# Mutating an antibody against an HPt domain-containing protein

The starting design is an antibody Fv that sits across a helical face of its target, an HPt domain-containing protein.

Target sequence: MSLIDLTFLQGFTKGDNAKMKKYISMFLDIAPKSITDMEAMNQEKRYDELKVVAHSLKPQVSYMGIKHLETNIKEIELFAGSKTNTEQLAEKIAYFKTECTKACEELSSAASKL

Starting design: VH: EVQLVESGGGLVQPGKSLKLSCEASGFTFSSYNMHWVRQAPGRGLESVAYIYALSSQTKYADAVKGRFTVSRDNAKNLLFLQMNILKSEDTAMYYCARRFNAFDYWGQGTMVTVSS VL: DIQMTQSPSSLPASLGDRVTINCQASQDVDFFLNWYQQKPGKAPKLLIYYADNLADGVPSRFSGSGSGRDSSFTISSLESEDIGSYYCQQNFGIPATFGPGTKLEIK

Backbone model:
């Protein structure tokens, strides 16, 4: 079962493979740094900054069609922003890291075939 | 302070191999896509190889496909370029470059000279 | 591969001049175009990313503009430390490709 669904991106770019490759490339640049930032911000209890990073990731996860991460990233944003359930953030960020890494492997493979 | 330090360059004969290293410090190396960019003497810049942070995929310029292999060791903060079957056209300064939006940090380069 | 060209190839200019370097791509690269400065014997340094964003620590006298196939880079008032070569680079397509460079010299 694929971890990604490029249907939205195909519609958004009107099937332009060069644009699809570029948007995938942008996500592949942004995702690893965002994960590291979220880990550091949570460890240092910088919850307002963590909320901002999680907020920016929501549309990007959706555009790449990584559907199983949509709830996960929304919860990270919510818990960071409300400063509630913060003991759960490390586990939710670890889940995001693991699953986003798998999705990025599929994304880079799909981009290479365009 | 972000630092990238290349090593392993030198004078080699055509057909031989050389392995370049780049040691990274001052940032979380495993979080960044990395590139090798070369510049022949008196010439422009050419991206020759790159490796993703979150994927096993690697990409190469056509001129080096099948001869060069990029790899990384995230635990040791090292980026490598294995260069096989070297040609005189491969003579260049080889830079290690970090990618975020653009090539935002570069090393000082290591010179590779391929000459008989 | 996306081919990049630059004009002029060499640019003699006086201190205080406004300097403009142009860059053309062989196809539409949207705003995914970057500018680098390379001083003799040194590694390139990022100045402008995504057409018009200044990189950290870059003086405000540097600017970029344009999109699609055509972009430009401007130094509003040339200073002596601005001597060097300037490269545009697209990262819309893979591989990323560079222009041939513009050598900026003080008259």
């Amino acid at each position: 079962m694929s971890l990604i669904d490029l249907t939205f991106l195909q519609g958004f770019t009107k099937g332009d493979n060069a644009k699809m490759k570029k948007y995938i490339s942008m996500f592949l640049d942004i995702a690893p740094k965002s994960i590291t930032d979220m880990e550091a911000m949570n460890q240092e209890k910088r919850y307002d900054e963590l909320k901002v990073v999680a907020h920016s990731l929501k549309p990007q996860v959706s555009y790449m069609g990584i559907k199983h991460l949509e709830t996960n990233i929304k919860e990270i944003e919510l818990f960071a922003g409300s400063k509630t359930n913060t003991e759960q953030l490390a586990e939710k960020i670890a889940y995001f890291k693991t699953e986003c890494t798998k999705a990025c492997e599929e994304l880079s493979s799909a981009a290479s075939k365009l | 302070e972000v630092q990238l330090v290349e090593s392993g360059g030198g004078l080699v004969q055509p057909g031989k191999s050389l392995k370049l290293s780049c040691e990274a410090s001052g940032f979380t190396f495993s979080s960044y896509n990395m590139h090798w960019v070369r510049q022949a003497p008196g010439r422009g810049l050419e991206s020759v190889a790159y490796i993703y942070a979150l994927s096993s995929q690697t990409k190469y310029a056509d001129a080096v496909k099948g001869r060069f292999t990029v790899s990384r060791d995230n635990a040791k903060n090292l980026l490598f370029l294995q260069m096989n079957i070297l040609k005189s056209e491969d003579t260049a300064m080889y830079y290690c470059a970090r990618r975020f939006n653009a090539f935002d940090y570069w090393g000082q380069g290591t010179m590779v000279t391929v000459s008989s | 591969d996306i081919q990049m060209t630059q004009s002029p190839s060499s640019l003699p200019a006086s201190l205080g001049d406004r300097v403009t370097i142009n860059c053309q791509a062989s196809q539409d690269v949207d705003f995914f175009l970057n500018w680098y400065q390379q001083k003799p014997g040194k590694a390139p340094k990022l100045l402008i990313y995504y057409a018009d964003n200044l990189a950290d620590g870059v003086p405000s006298r540097f600017s970029g503009s344009g999109s699609g196939r055509d972009s430009s880079f401007t130094i509003s008032s040339l200073e002596s430390e601005d001597i060097g070569s300037y490269y545009c680079q697209q990262n819309f397509g893979i591989p990323a490709t560079f222009g041939p460079g513009t050598k900026l010299e003080i008259k």

Nothing here is measured in a laboratory: the structures and the effects on binding are all computed. HC and LC mark the antibody's heavy and light chains, each numbered sequentially rather than by an antibody scheme.

The three heavy-chain binding loops, or CDRs, supply most of the interface. CDR-H1 and CDR-H3 lie along the target from Ser25 to Thr36, while CDR-H2 reaches from that stretch to the helix bearing Glu105 and Ser108. The light chain covers the area around target Lys22. Each mutant is built from, and compared with, the best design so far, called the reference.

## 1. HC S55R

HC Ser55, in CDR-H2, hydrogen-bonds to target Glu105 and Ser108. Does the S55R mutant show enhanced predicted affinity over the reference?

No, predicted affinity is greatly diminished, and no reliable bound structure emerges. Arginine might seem a natural partner for glutamate, but it is probably too long to reproduce serine's close-range hydrogen bonds.

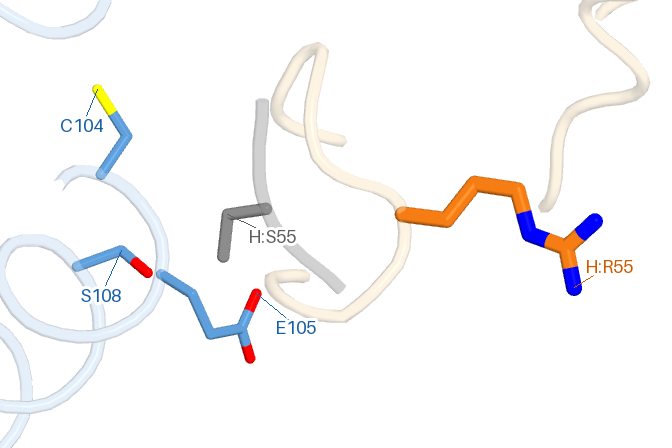
HC S55R laid onto the reference pose, with the old side chain in gray, the new one in orange, and target Cys104, Glu105 and Ser108 in blue. The close-ups each come from a single predicted structure, whose polar contacts are dashed; a bond that most other predictions lack is treated as absent in the text.

## 2. HC F100D

HC Phe100, in CDR-H3, rests against target Lys33. True or false: the F100D mutant is predicted to outperform the reference in binding.

False, the two are predicted to roughly tie, and the reference stays. Aspartate still lies against Lys33 and adds a salt bridge to it. That attraction may just offset the loss of the ring's broad surface.

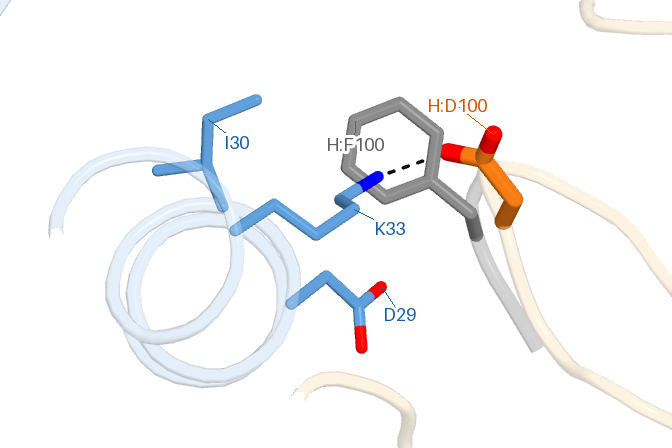
HC F100D with target Asp29, Ile30 and Lys33.

## 3. HC F100A

Here the HC Phe100 ring that meets target Lys33 is removed. Would F100A be expected to disrupt binding?

Yes, predicted binding is weaker, and the antibody's placement becomes uncertain. Alanine offers the lysine neither a large surface nor an opposite charge, which suggests that this position needs one or the other.

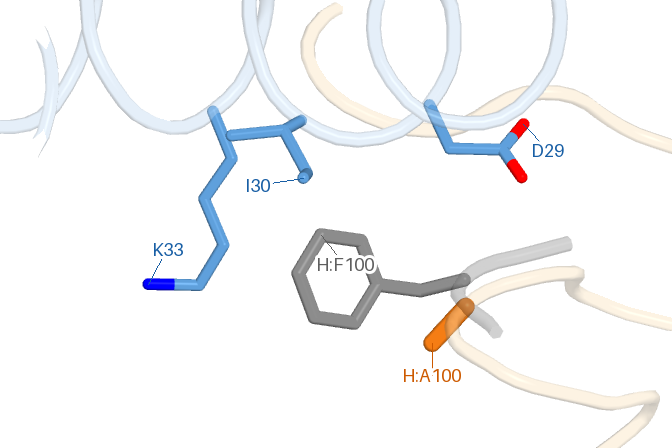
HC F100A beside target Asp29, Ile30 and Lys33.

## 4. HC S56G

HC Ser56, in CDR-H2, holds target Glu105 through both backbone and side-chain hydrogen bonds. Does S56G weaken the modelled interaction?

Yes, it weakens it greatly in the prediction, leaving no trustworthy pose. Glycine has no hydroxyl to offer the glutamate, and its flexibility may also loosen the loop.

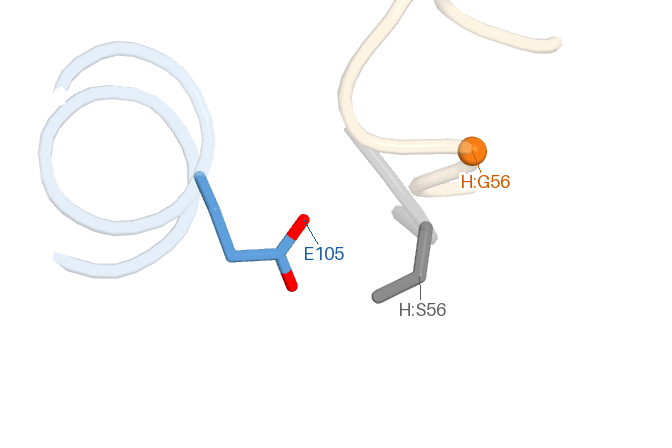
HC S56G laid onto the reference pose near target Glu105.

## 5. HC R99E

HC Arg99, in CDR-H3, lies against target Asp29 and forms a salt bridge with it. It also hydrogen-bonds to target Ser25 and sits near the like charge of target Lys22. True or false: with R99E, the antibody is no longer expected to bind as well as the reference.

True, it is predicted to bind far less well, and its contacts cannot be assigned. Glutamate could attract Lys22, but turning the Asp29 salt bridge into a repulsion probably costs much more.

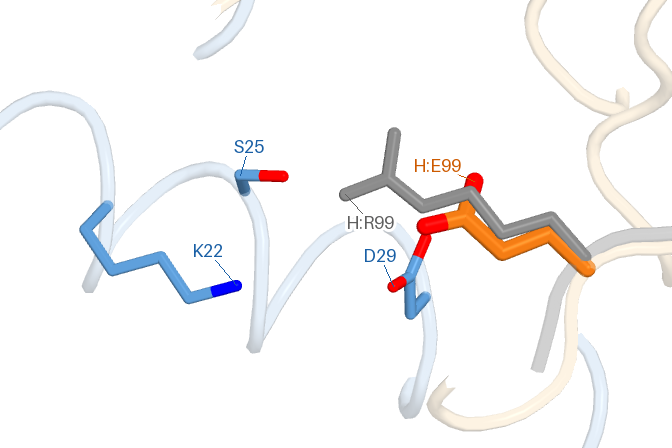
HC R99E laid onto the reference pose, with target Lys22, Ser25 and Asp29.

## 6. HC Y32F

HC Tyr32, in CDR-H1, leans on target Lys33. Does the Y32F mutant show enhanced computed affinity over the reference?

No, computed affinity falls sharply, with no dependable model of the complex. Only the hydroxyl is removed, so it appears to matter, although the tyrosine's contacts with the target do not explain why.

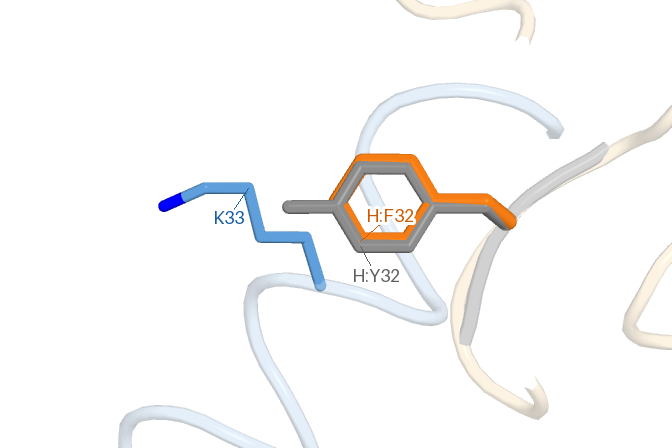
HC Y32F next to target Lys33.

## 7. HC S56L

HC Ser56, a hydrogen-bond partner of target Glu105, now becomes leucine. True or false: the S56L mutant is expected to outperform the reference in binding.

False, it is predicted to underperform by a wide margin, and its position on the target is unresolved. Glycine and leucine differ greatly in size but both lack a hydroxyl, pointing to the lost bond with Glu105 as the likely shared cause.

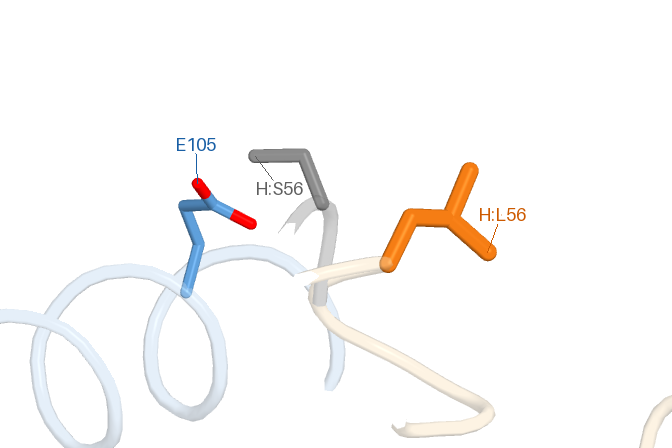
HC S56L laid onto the reference pose beside target Glu105.

## 8. LC F32R

LC Phe32, in CDR-L1, nestles against target Lys22 and Met26. Would F32R disrupt predicted binding?

Yes, predicted binding is severely disrupted, and no convincing pose remains. An aromatic ring suits methionine and the hydrocarbon stem of lysine. Arginine probably spoils that fit while bringing a positive charge close to Lys22.

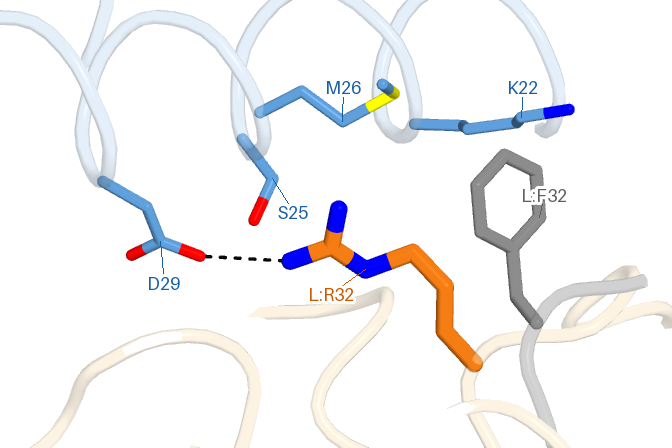
LC F32R with target Lys22, Ser25, Met26 and Asp29.

## 9. LC A96G

LC Ala96, in CDR-L3, makes no consistent contact with the target. Does A96G weaken the computed interaction?

No, the interaction is predicted to tighten, and this mutant becomes the reference. Glycine has no lasting target contact either. Elsewhere, HC Arg99 loses its hydrogen bond to target Ser25 and is no longer close to target Lys22. The benefit seems indirect, perhaps a loop adjustment that eases charge repulsion, but the contacts do not settle it.

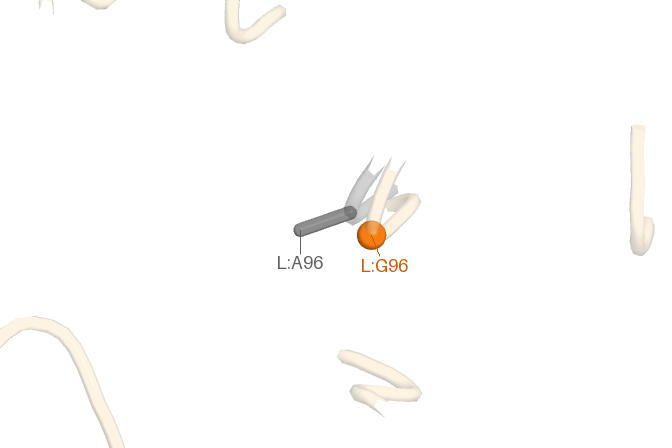
LC A96G, with no target residue near enough to be drawn.

## 10. HC L54Y

HC Leu54, in CDR-H2, fits among target Ala31, Pro32, Thr101 and Cys104. True or false: with L54Y, predicted binding falls short of the reference.

True, predicted binding falls far short, and the complex cannot be modelled reliably. Leucine occupies a mostly nonpolar patch between helices, where tyrosine's longer, rigid side chain probably lacks room.

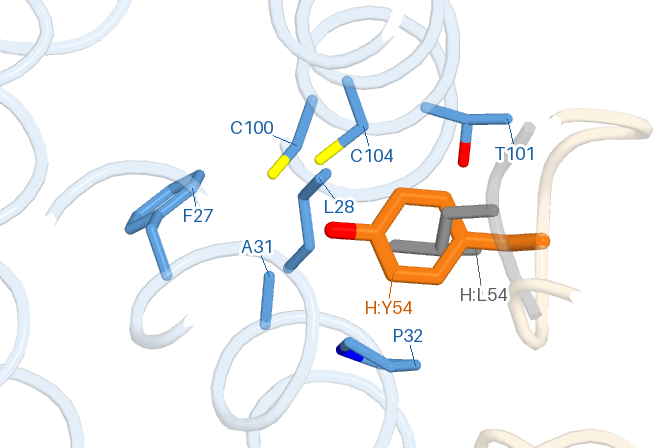
HC L54Y laid onto the reference pose, with target residues including Ala31, Pro32, Thr101 and Cys104.

## 11. HC Y32I

HC Tyr32, which lies against target Lys33, is exchanged for a branched aliphatic residue. Does the Y32I mutant show enhanced predicted affinity over the reference?

No, predicted affinity is much diminished, and the new contacts are uncertain. Neither isoleucine nor phenylalanine can stand in for this tyrosine, so hydrophobic bulk alone seems insufficient.

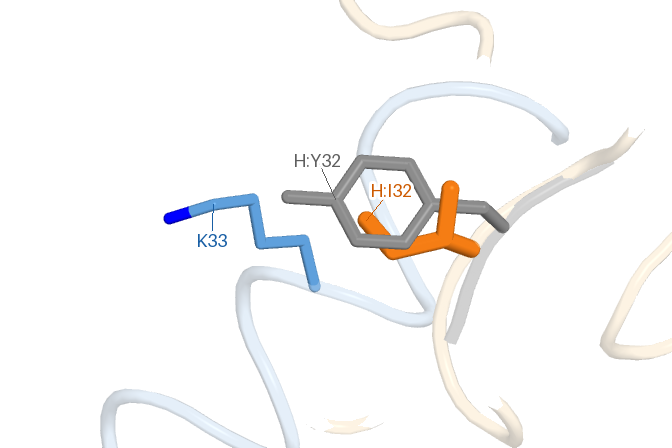
HC Y32I beside target Lys33.

## 12. HC S31G

HC Ser31, in CDR-H1, touches target Pro32 and hydrogen-bonds to target Thr36. True or false: the S31G mutant would outperform the reference in modelled binding.

True, it is predicted to outperform it by a large margin, and S31G joins LC A96G in the reference. The serine's contacts give way to a hydrogen bond between the backbones of HC Gly31 and target Lys33. Losing the side chain may let the loop approach the helix more closely, or adopt a shape that serine disfavors.

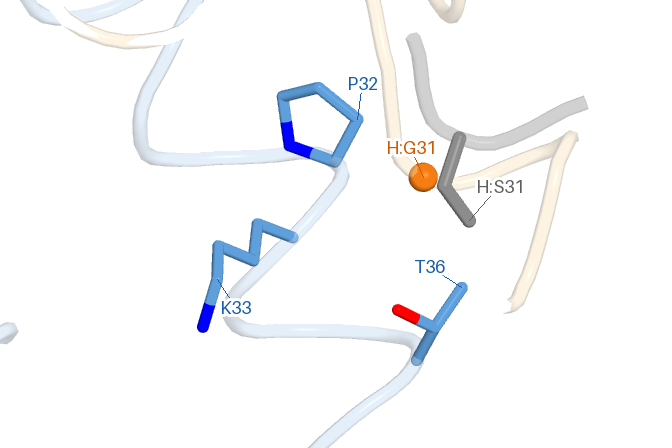
HC S31G with target Pro32, Lys33 and Thr36.

## 13. LC N91D

LC Asn91, in CDR-L3, uses its backbone to hydrogen-bond to target Lys22. Would N91D be expected to disrupt binding?

No, it enhances predicted binding and is carried forward. Aspartate keeps the backbone bond, and HC Arg99 is once again near Lys22. No salt bridge from the aspartate to the target appears, but its negative charge may make this cluster of positive groups more favorable.

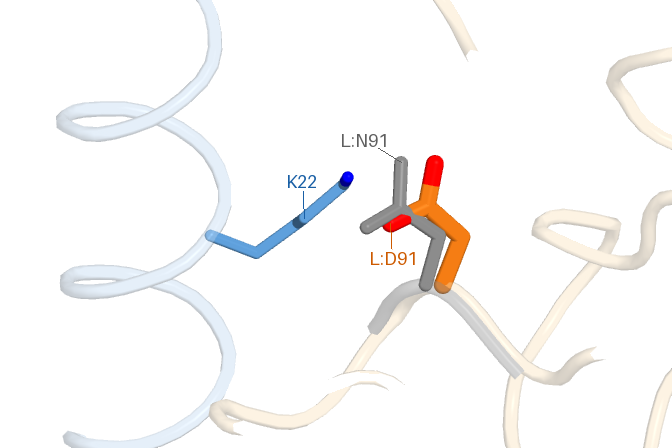
LC N91D next to target Lys22.

## 14. HC R99E

In the current reference, HC Arg99 forms a salt bridge with target Asp29 and sits near target Lys22. Does R99E weaken the modelled interaction in this setting?

Yes, the predicted interaction is again far weaker, with no credible pose. The same result in two backgrounds supports the idea that pairing with Asp29 outweighs any repulsion from Lys22.

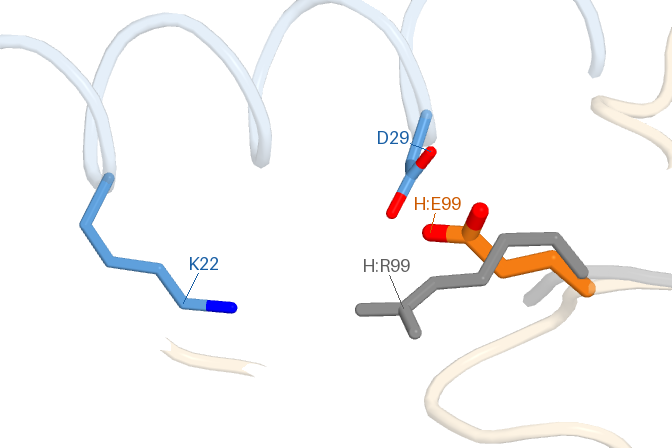
HC R99E laid onto the reference pose, with target Lys22 and Asp29.

## 15. HC N33V

HC Asn33, in CDR-H1, hydrogen-bonds to target Asp29 and to the backbone of target Leu28. True or false: with N33V, the antibody is no longer predicted to bind as well as the reference.

True, it is predicted to bind far less well, and how it would sit is unclear. Valine is similar in size, but its side chain can make neither bond, probably leaving those polar target groups without a partner.

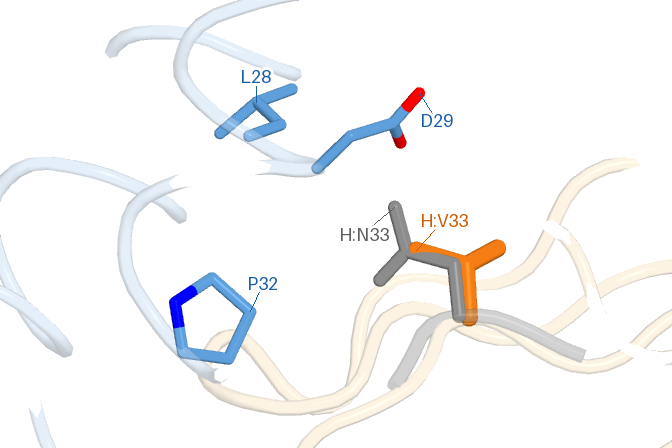
HC N33V with target Leu28, Asp29 and Pro32.

## The resulting design

The best design overall combines LC A96G, HC S31G and LC N91D. It is predicted to bind far better than the starting design, and its interface is modelled with confidence.

Final design: VH: EVQLVESGGGLVQPGKSLKLSCEASGFTFSGYNMHWVRQAPGRGLESVAYIYALSSQTKYADAVKGRFTVSRDNAKNLLFLQMNILKSEDTAMYYCARRFNAFDYWGQGTMVTVSS VL: DIQMTQSPSSLPASLGDRVTINCQASQDVDFFLNWYQQKPGKAPKLLIYYADNLADGVPSRFSGSGSGRDSSFTISSLESEDIGSYYCQQDFGIPGTFGPGTKLEIK

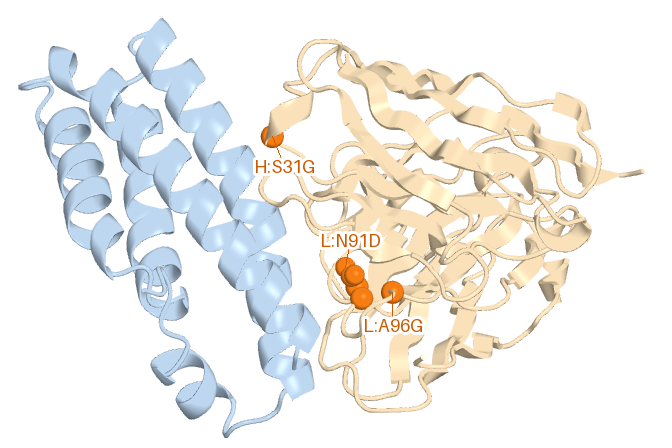
The whole final complex, with the target in pale blue, the antibody in pale orange and the side chains that differ from the start as orange spheres.

## What does this target want from a binder?

The predictions favor well-matched polar partners for the target's acidic residues. Target Asp29 pairs with the positive charge of HC Arg99 and the amide of HC Asn33, while target Glu105 takes the small hydroxyl side chains of HC Ser55 and Ser56.

Nonpolar patches favor a snug fit: leucine at HC 54 between the helices, and phenylalanine at LC 32 against target Lys22 and Met26. Beside target Lys33, tyrosine is preferred at HC 32, whereas HC 100 accepts either phenylalanine or aspartate. The predicted gains come from modest changes, namely glycine at HC 31 and LC 96 and an acidic residue at LC 91.

The predictions argue against reversing the charge at HC 99, placing arginine at LC 32, adding bulk at HC 54 or 55, trimming HC 100 to alanine, or removing the polar side-chain groups at HC 32, 33 and 56.